# A nanobody against a bacterial cupin domain

The target was a bacterial cupin domain: MSTDEYYFKEGCFIQEWHNAPDDETVSVAHVRVEPRQTTKLHALTATTERYIMLQGRGQVTVGSKSWLVEAGDVVVIPPDQAQAIENLEDQDLVFLAVCTPRFDIENYQELQP

The binder began as this nanobody, numbered sequentially along its chain: QVQLVETGGGLVQPGGSLRLSCTASGFTFDESTMNWVRQAPGKGLEWLSGIFALSGVAYYADSVKGRFTISRDNAKNTLYLQMNSLQPDDTAVYFCAKRADRLRSPYADDLDFAYWGQGTQVTVSS

Here is the predicted structure of the unmutated complex.
Amino acid sequence: MSTDEYYFKEGCFIQEWHNAPDDETVSVAHVRVEPRQTTKLHALTATTERYIMLQGRGQVTVGSKSWLVEAGDVVVIPPDQAQAIENLEDQDLVFLAVCTPRFDIENYQELQP
Amino acid sequence: QVQLVETGGGLVQPGGSLRLSCTASGFTFDESTMNWVRQAPGKGLEWLSGIFALSGVAYYADSVKGRFTISRDNAKNTLYLQMNSLQPDDTAVYFCAKRADRLRSPYADDLDFAYWGQGTQVTVSS
């Protein structure tokens, strides 16, 4: 089951594939970052997020670290760590965002004015 | 060949300011996140700040937030660090640094940089 795609405040397009109140353990979202865009720096309280890269190449930041990622890579973002990703290419950067426990907007921390 | 060259260090009194520069060559600077790191006498390395390649958004260690400003000029392949309200504890060799394109180890820490400049000495003393 999927929802319509929407623009999320961090600078990407989200389609929620699974995020249900009766399953607190995990959520899965399809994320699309437009060419040459960078998501806003943010962190999730008490939530591990994993990016499962599907398409394109990006430069991900986790805490103070940054590195290049491409399709097939998995990024693990521990709770409370700063995160952002830049789409370095002229095509969409696409990944799944898997959160454990499920994504809850109340845990979202903006780290960029 | 990757090359990073820091300039702008010197002696400054407490409360003073300095602006460091780092010129870069041998890689695609405008697609690379860049960093400043320092090493105080007798201490280990300390990561200070990073700046995104595309957006230019900066992020900082708590120890320097509000006092230091990282910036970049992609047209000149140059990274900057404006340091204000300097205190004796800021005395260190300052390096600009670039991480490897790929994460080199699951155990790599926040100081695992592939390329460093020679460093520039900043001394804060009355």

All structures and outcomes here were computed predictions, with no measured affinities behind them.

## CDR3 and CDR1 along the target's strands

The first mutant carried Arg102Asn, removing a CDR3 arginine that formed salt bridges with the target's Glu70 and Asp73. The swap was expected to reduce affinity greatly, so the starting design remained the reference, the best design so far. Asn102 only grazed the target's Leu68. Losing the salt bridges probably hurt in this setting, even though the binder's Arg104 took over the pairing with Glu70.

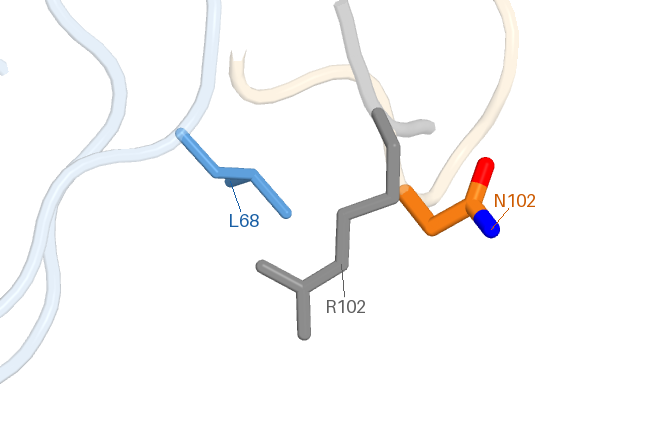
Arg102Asn near target Leu68, with the old binder laid onto the new pose, the old side chain gray, the new one orange and the target blue. Throughout, dashed lines are the polar contacts of just the one model drawn; the description keeps to bonds found in a majority of the models.

Next came Thr33Val/Arg104Pro/Ser105Asp. Thr33 in CDR1 had hydrogen-bonded to the target's Gln59 and rested on its Ser66, while Arg104 and Ser105 had no lasting partners. This mutant was expected to enhance affinity and became the reference. Val33 lay against Gln59 and Ser66, Pro104 made no steady contact, and the Asp105 backbone bonded to the target's Lys65. The binder's Leu103 and Tyr107 also gained contacts with target Lys65 and Trp67, respectively. CDR3 may have settled into a better shape, although no single swap could be credited.

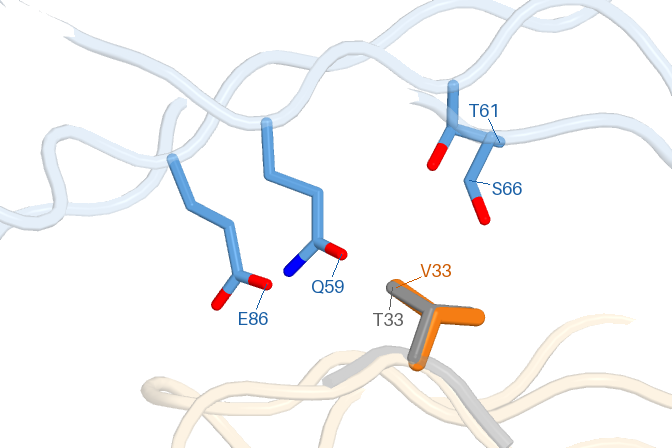
Thr33Val beside target Gln59, Thr61, Ser66 and Glu86.

Glu31Met/Val33Asn/Ala108Trp altered both loops. Glu31 had paired with the target's Arg36 and bonded through its backbone to Gln59, Val33 had touched target Gln59 and Ser66, and the Ala108 backbone had bonded to target Lys65. A large reduction in affinity was expected. The binder could not be placed reliably, leaving no new contacts to read. A polar residue at 33 or a bulky ring at 108 may have disturbed the fit.

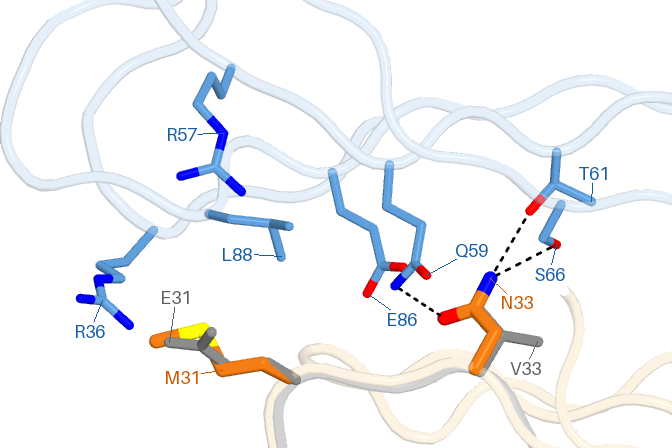
Val33Asn and Glu31Met among target residues including Arg36, Gln59, Ser66 and Leu88.

In Tyr59Trp/Asp101Ile/Tyr107Phe, the outgoing Tyr59 of CDR2 had touched the target's Leu41, Thr61 and Ser64. Asp101 had paired backbones with target Leu68, and Tyr107 had leaned on target Trp67 and Val76, hydrogen-bonding to the latter's backbone. Together the swaps were expected to reduce affinity. Trp59 found hydrogen bonds to target Thr61 and Gly63, and Ile101 kept the backbone pairing, but Phe107 merely brushed target Lys65. The missing hydroxyl at 107 was a plausible cause, though it was not tested alone.

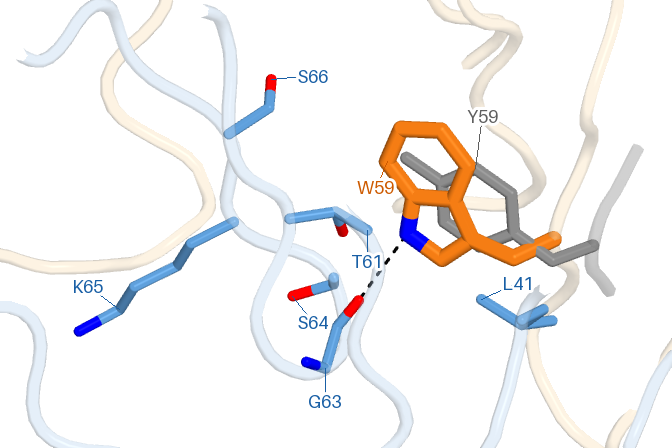
Tyr59Trp with target Leu41, Thr61 and Gly63 through Ser66.

Arg99Pro removed a CDR3 arginine that lay against the target's Lys65, one positive charge beside another. Affinity was expected to fall. Pro99 rested on target Ser66, and the binder's Glu31 shifted its salt bridge from target Arg36 to Arg57. Any relief from repulsion was apparently outweighed, perhaps because proline constrained the base of the loop.

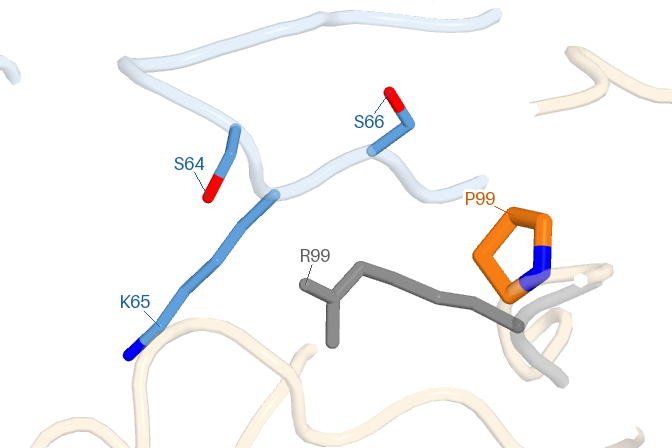
Arg99Pro beside target Ser64, Lys65 and Ser66.

Asp101Met/Asp109Tyr/Asp110Tyr exchanged acidic CDR3 residues for larger, neutral ones. Asp101 had lain along the target's Leu68, Asp109 had no regular partner, and Asp110 had formed a salt bridge with target Lys65. The mutant was expected to reduce affinity sharply, and no trustworthy binding arrangement emerged. Lost negative charge near Lys65 or crowding by the new rings could have been responsible.

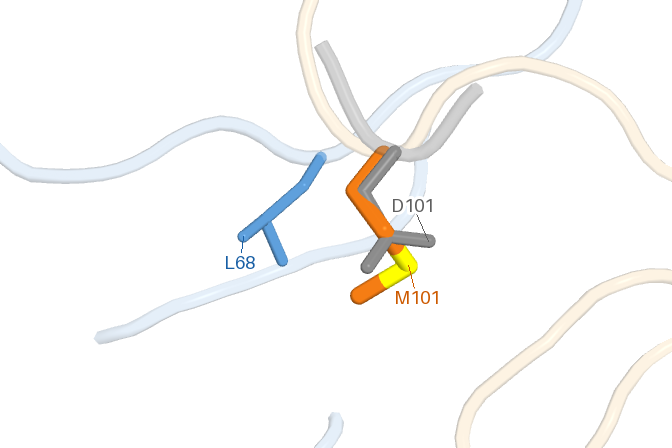
Asp101Met next to target Leu68.

## CDR2 near Thr61 and CDR3 near Ser64 to Ser66

Phe52Leu changed a CDR2 residue whose ring spanned the target's Thr38, Leu41, Thr61, Ala84 and Glu86. This swap was expected to enhance affinity, and it was carried forward in the new reference. Leu52 touched only Thr61, while the binder's Val57 gained a contact with Leu41. The shrunken footprint did not explain the gain. Possibly a smaller hydrophobic side chain let the surrounding loop sit more comfortably.

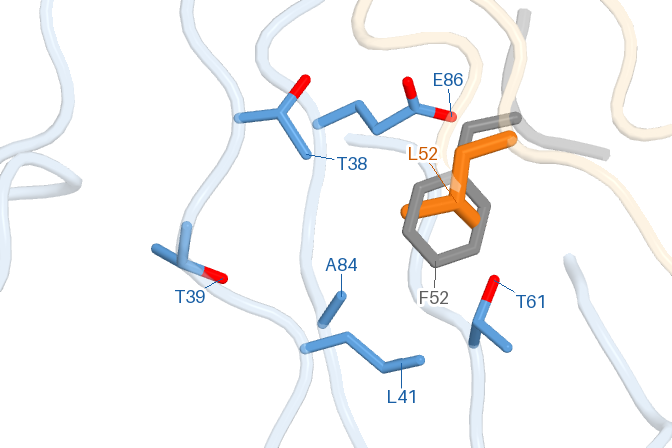
Phe52Leu among target Thr38, Thr39, Leu41, Thr61, Ala84 and Glu86.

Ser55Tyr/Arg99Gln/Tyr107Trp followed. Ser55 had touched the target's Thr38, and Arg99 had bonded to the target's Ser64 backbone while lying against Lys65. Tyr107 had rested on target Trp67 and Val76 and bonded to the backbone at Val74 and Val76. Expected affinity dropped steeply. Tyr55 added hydrogen bonds to target Arg36 and Gln37, but Gln99 lost the Ser64 bond and Trp107 kept only its packing against Val76. The CDR3 losses may have outweighed the new CDR2 contacts.

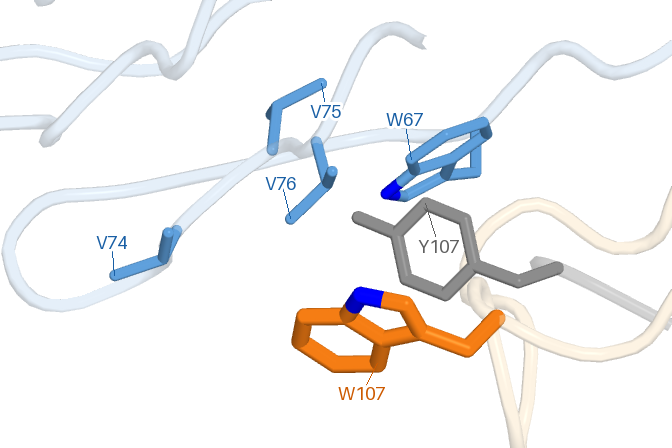
Tyr107Trp with target Trp67, Val74, Val75 and Val76.

Arg99Asn/Arg102Glu/Leu111Val again replaced the arginine beside the target's Ser64 and Lys65. Arg102 had bonded to the target's Leu68 backbone and paired with its Asp73, whereas Leu111 had no steady contact. The combination was expected to enhance affinity, and all three swaps entered the reference. Asn99 kept the Ser64 bond, added one to target Ser66 and touched Lys65 without repelling it. The binder's Tyr59 now reached target Gly63 and Ala82, while Glu102 only skimmed target Trp67. Asn99 seemed the likeliest contributor, though it was not isolated. Arg102 was evidently dispensable in this combination, so lost salt bridges may have been only part of the story for Arg102Asn.

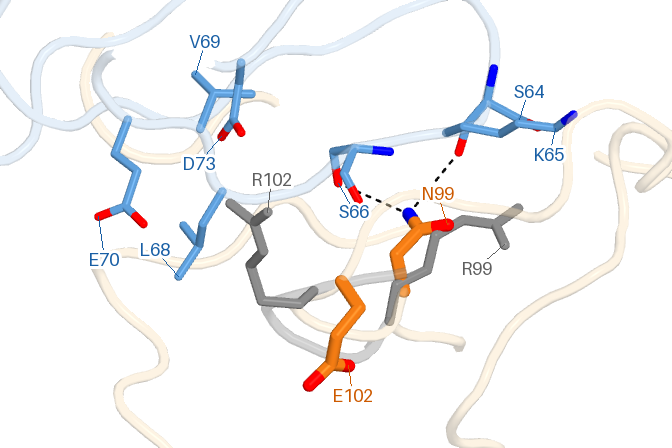
Arg99Asn and Arg102Glu with target residues including Ser64, Lys65, Ser66, Glu70 and Asp73.

Leu52Arg put a long, charged side chain where leucine had met the target's Thr61. It was expected to reduce affinity severely, and the binder had no dependable placement on the target. Burying a charge at this closely packed spot was probably costly.

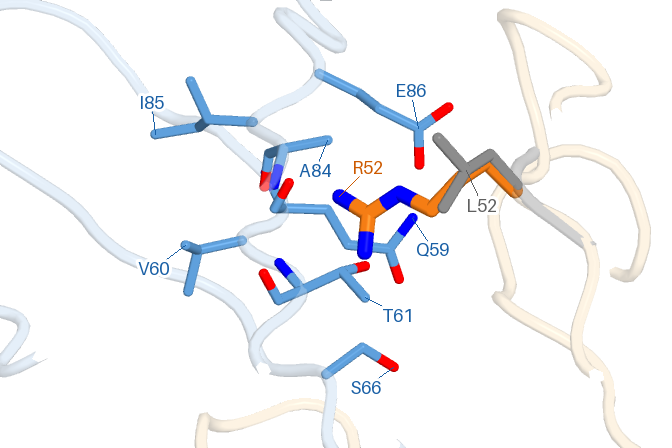
Leu52Arg laid onto the earlier design's pose, near target residues including Thr61, Ala84 and Glu86.

## CDR1 and the flanks of CDR3

Glu31Met was then tried alone. Glu31 had formed a salt bridge with the target's Arg36, bonded through its backbone to target Gln59 and touched target Leu88. Affinity was expected to stay about the same, and the reference kept glutamate. Met31 preserved everything except the salt bridge, which therefore seemed to contribute little. This also pointed toward the other swaps in Glu31Met/Val33Asn/Ala108Trp as the source of that mutant's trouble.

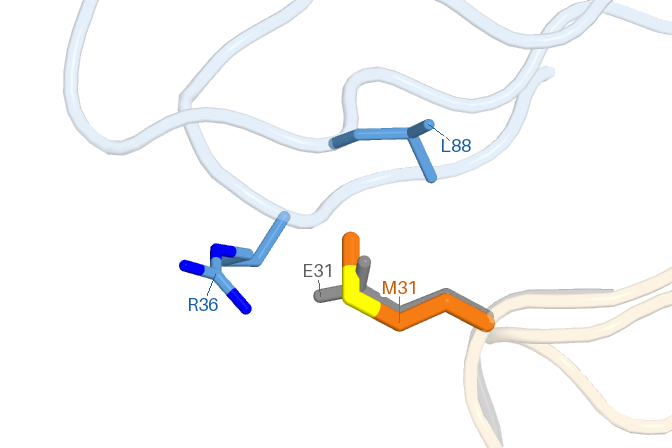
Glu31Met beside target Arg36 and Leu88.

Ser32His/Asn99His/Asp110Asn replaced a serine that hardly reached the target's Gln59, the asparagine bonded to target Ser64 and Ser66, and an aspartate whose backbone bonded to Ser64. The expected result was much lower affinity. His32 remained marginal, His99 touched only target Lys65, and Asn110 scarcely met Ser64. The loss of hydrogen bonds along this stretch offered a likely explanation.

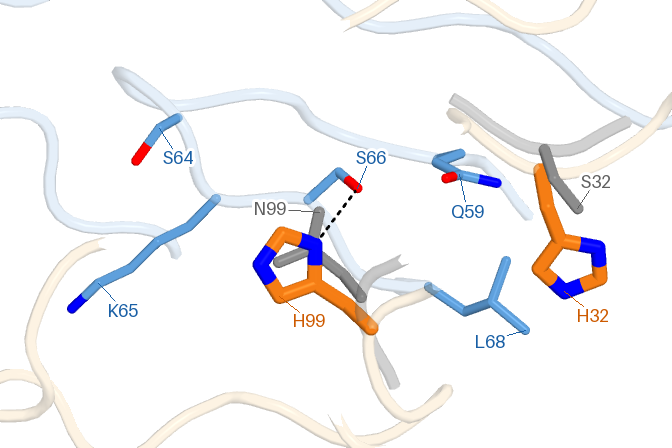
Asn99His and Ser32His with target Gln59, Ser64, Lys65, Ser66 and Leu68.

Ser32Ala/Asn99Tyr/Ala108Asp changed the same lightly engaged serine and hydrogen-bonding asparagine, along with the alanine whose backbone bonded to the target's Lys65. This mutant too was expected to reduce affinity greatly. Ala32 barely reached target Gln59, Tyr99 leaned on Lys65 without asparagine's bonds, and Asp108 made only glancing contact. Placing an acid near the lysine produced no salt bridge, perhaps because the loop no longer sat closely enough.

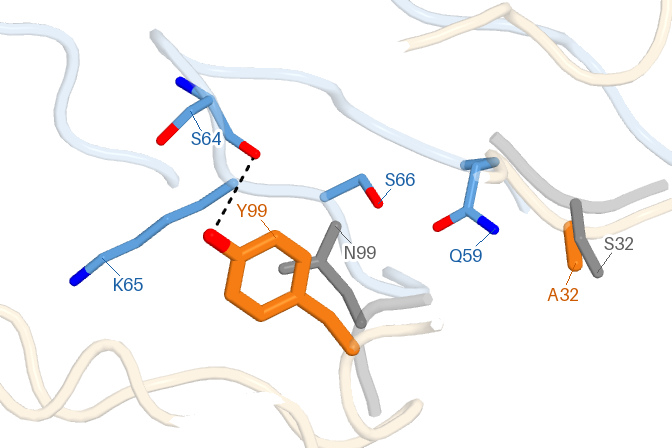
Asn99Tyr and Ser32Ala near target Gln59, Ser64, Lys65 and Ser66.

In Asn99Tyr/Leu103Pro/Ala108Tyr, the old residues had engaged the target's Ser64 to Ser66, Trp67 and Lys65, respectively. A large loss of affinity was expected. Pro103 still touched Trp67, but Tyr99 lay against Ser64 and Lys65 without hydrogen bonding, and Tyr108 lost the backbone bond. The binder's Tyr59 also let go of target Gly63. The added rings may have pushed the binder away from this segment.

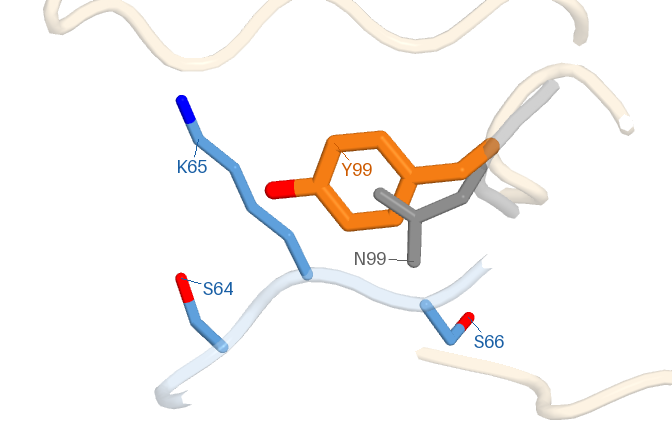
Asn99Tyr beside target Ser64, Lys65 and Ser66.

## The CDR2 face and the middle of CDR3

Ser55Asn modestly enlarged a CDR2 residue that rested on the target's Thr38. It was expected to leave affinity essentially unchanged and was not carried forward. Asn55 made the same contact, suggesting that either small polar side chain would serve.

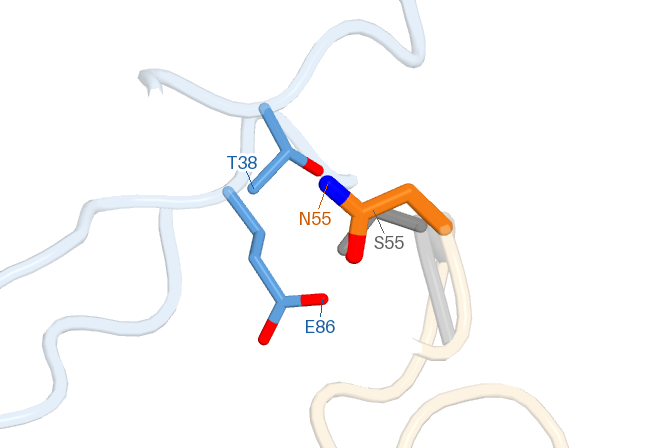
Ser55Asn with target Thr38 and Glu86.

Tyr59Leu/Asn99Phe/Ala108Val came next. Tyr59 had touched the target's Leu41, Gly63 and Ala82 and bonded to the Gly63 backbone. Asn99 had bonded to target Ser64 and Ser66, and Ala108 to target Lys65. These swaps were expected to reduce affinity. Leu59 retained only Leu41, Phe99 covered Ser64 through Ser66 without hydrogen bonds, and Val108 had no stable contact. Hydrophobic packing apparently could not replace the polar interactions.

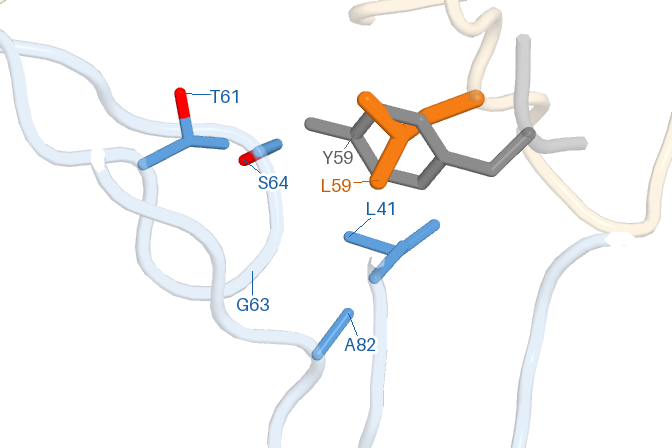
Tyr59Leu among target Leu41, Thr61, Gly63, Ser64 and Ala82.

Leu52Ser placed a small polar residue where leucine had pressed against the target's Thr61. Affinity was expected to fall markedly, and no reliable complex was predicted. Taken with the phenylalanine and arginine results, this suggested that the position needed a hydrophobic side chain, preferably of moderate size.

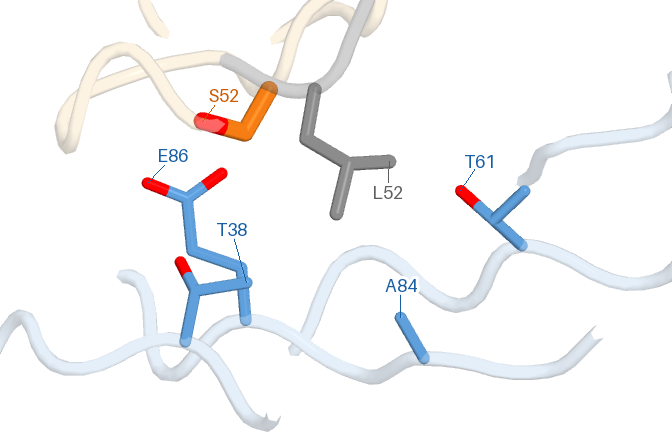
Leu52Ser with target Thr38, Thr61, Ala84 and Glu86.

Pro104Ser removed a CDR3 proline that, in the current reference, lay against the target's Lys65 and Trp67. No appreciable change in affinity was expected, and proline stayed. Ser104 had no lasting contact, and the binder's Asn99 lost its hydrogen bond to target Ser66. Neither that bond nor the proline's packing therefore appeared essential.

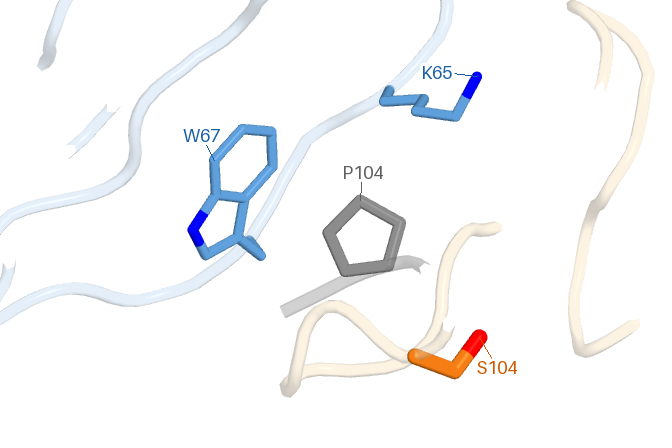
Pro104Ser near target Lys65 and Trp67.

Val57Ala/Asn99Tyr/Pro104Arg changed a valine touching the target's Leu41 and Gln112, the asparagine bonded to target Ser64 and Ser66, and the proline against target Lys65 and Trp67. The mutant was expected to reduce affinity, so the reference stood. Ala57 kept its partners and Arg104 had no steady ones. Tyr99 retained the Ser64 bond this time but left Ser66, and the binder's Asp110 lost its own bond to Ser64. A poor fit of the ring at 99 was again plausible, although the other swaps could have contributed.

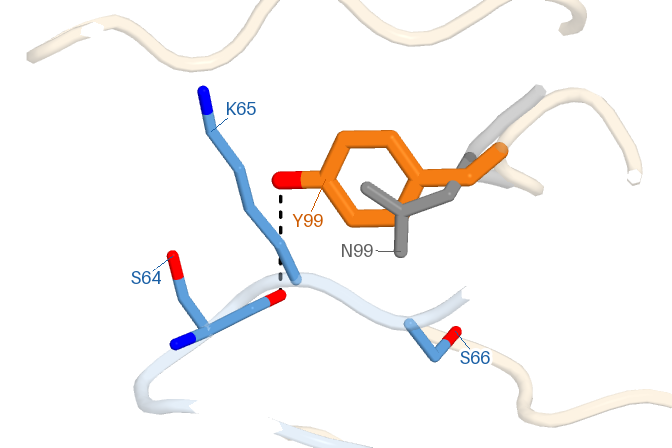
Asn99Tyr with target Ser64, Lys65 and Ser66.

## The whole interface

The best design overall carried Thr33Val/Phe52Leu/Arg99Asn/Arg102Glu/Arg104Pro/Ser105Asp/Leu111Val. Its interface was modelled with confidence, and the swaps together were expected to enhance affinity greatly over the start.

Its sequence was: QVQLVETGGGLVQPGGSLRLSCTASGFTFDESVMNWVRQAPGKGLEWLSGILALSGVAYYADSVKGRFTISRDNAKNTLYLQMNSLQPDDTAVYFCAKNADELPDPYADDVDFAYWGQGTQVTVSS

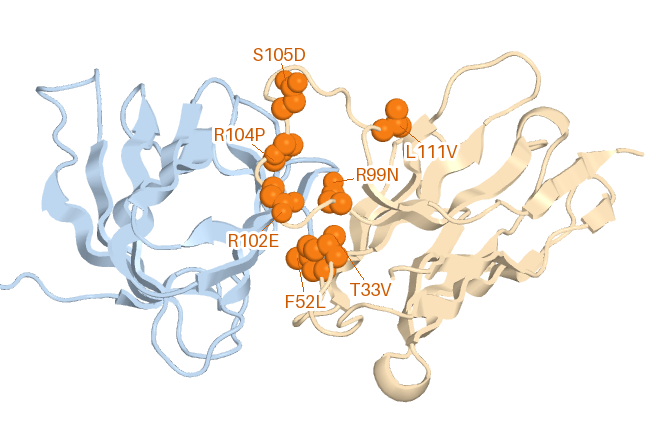
The whole final complex, with the target pale blue, the binder pale orange and the side chains that differ from the start as orange spheres.

The predictions favored a binder that followed the target closely from Gly63 to Leu68. On the binder, Tyr59 and Asn99 hydrogen-bonded to this stretch, as did the backbones of Asp101, Ala108 and Asp110, while Leu103 covered the target's Trp67. A compact, neutral, polar side chain at 99, alanine at 108 and tyrosines at 59 and 107 looked preferable, though this evidence came mostly from combined swaps.

The clearest preference was at binder position 52, where leucine against the target's Thr61 outperformed phenylalanine. Nearby, the backbones of the binder's Ala53 and Leu54 held target Glu86, and its Val33 rested on target Gln59 and Ser66. Binder positions 31, 55 and 104 each tolerated the single swap tried there.

The predictions argued against a charged or small polar residue at 52, proline or an aromatic ring at 99, and larger side chains at 108. Removing Arg102 was costly as a lone swap to asparagine, and glutamate there was seen only alongside Asn99 and Val111. Overall, they favored modestly sized side chains that preserved hydrogen bonding along the target over bulkier ones that offered more surface.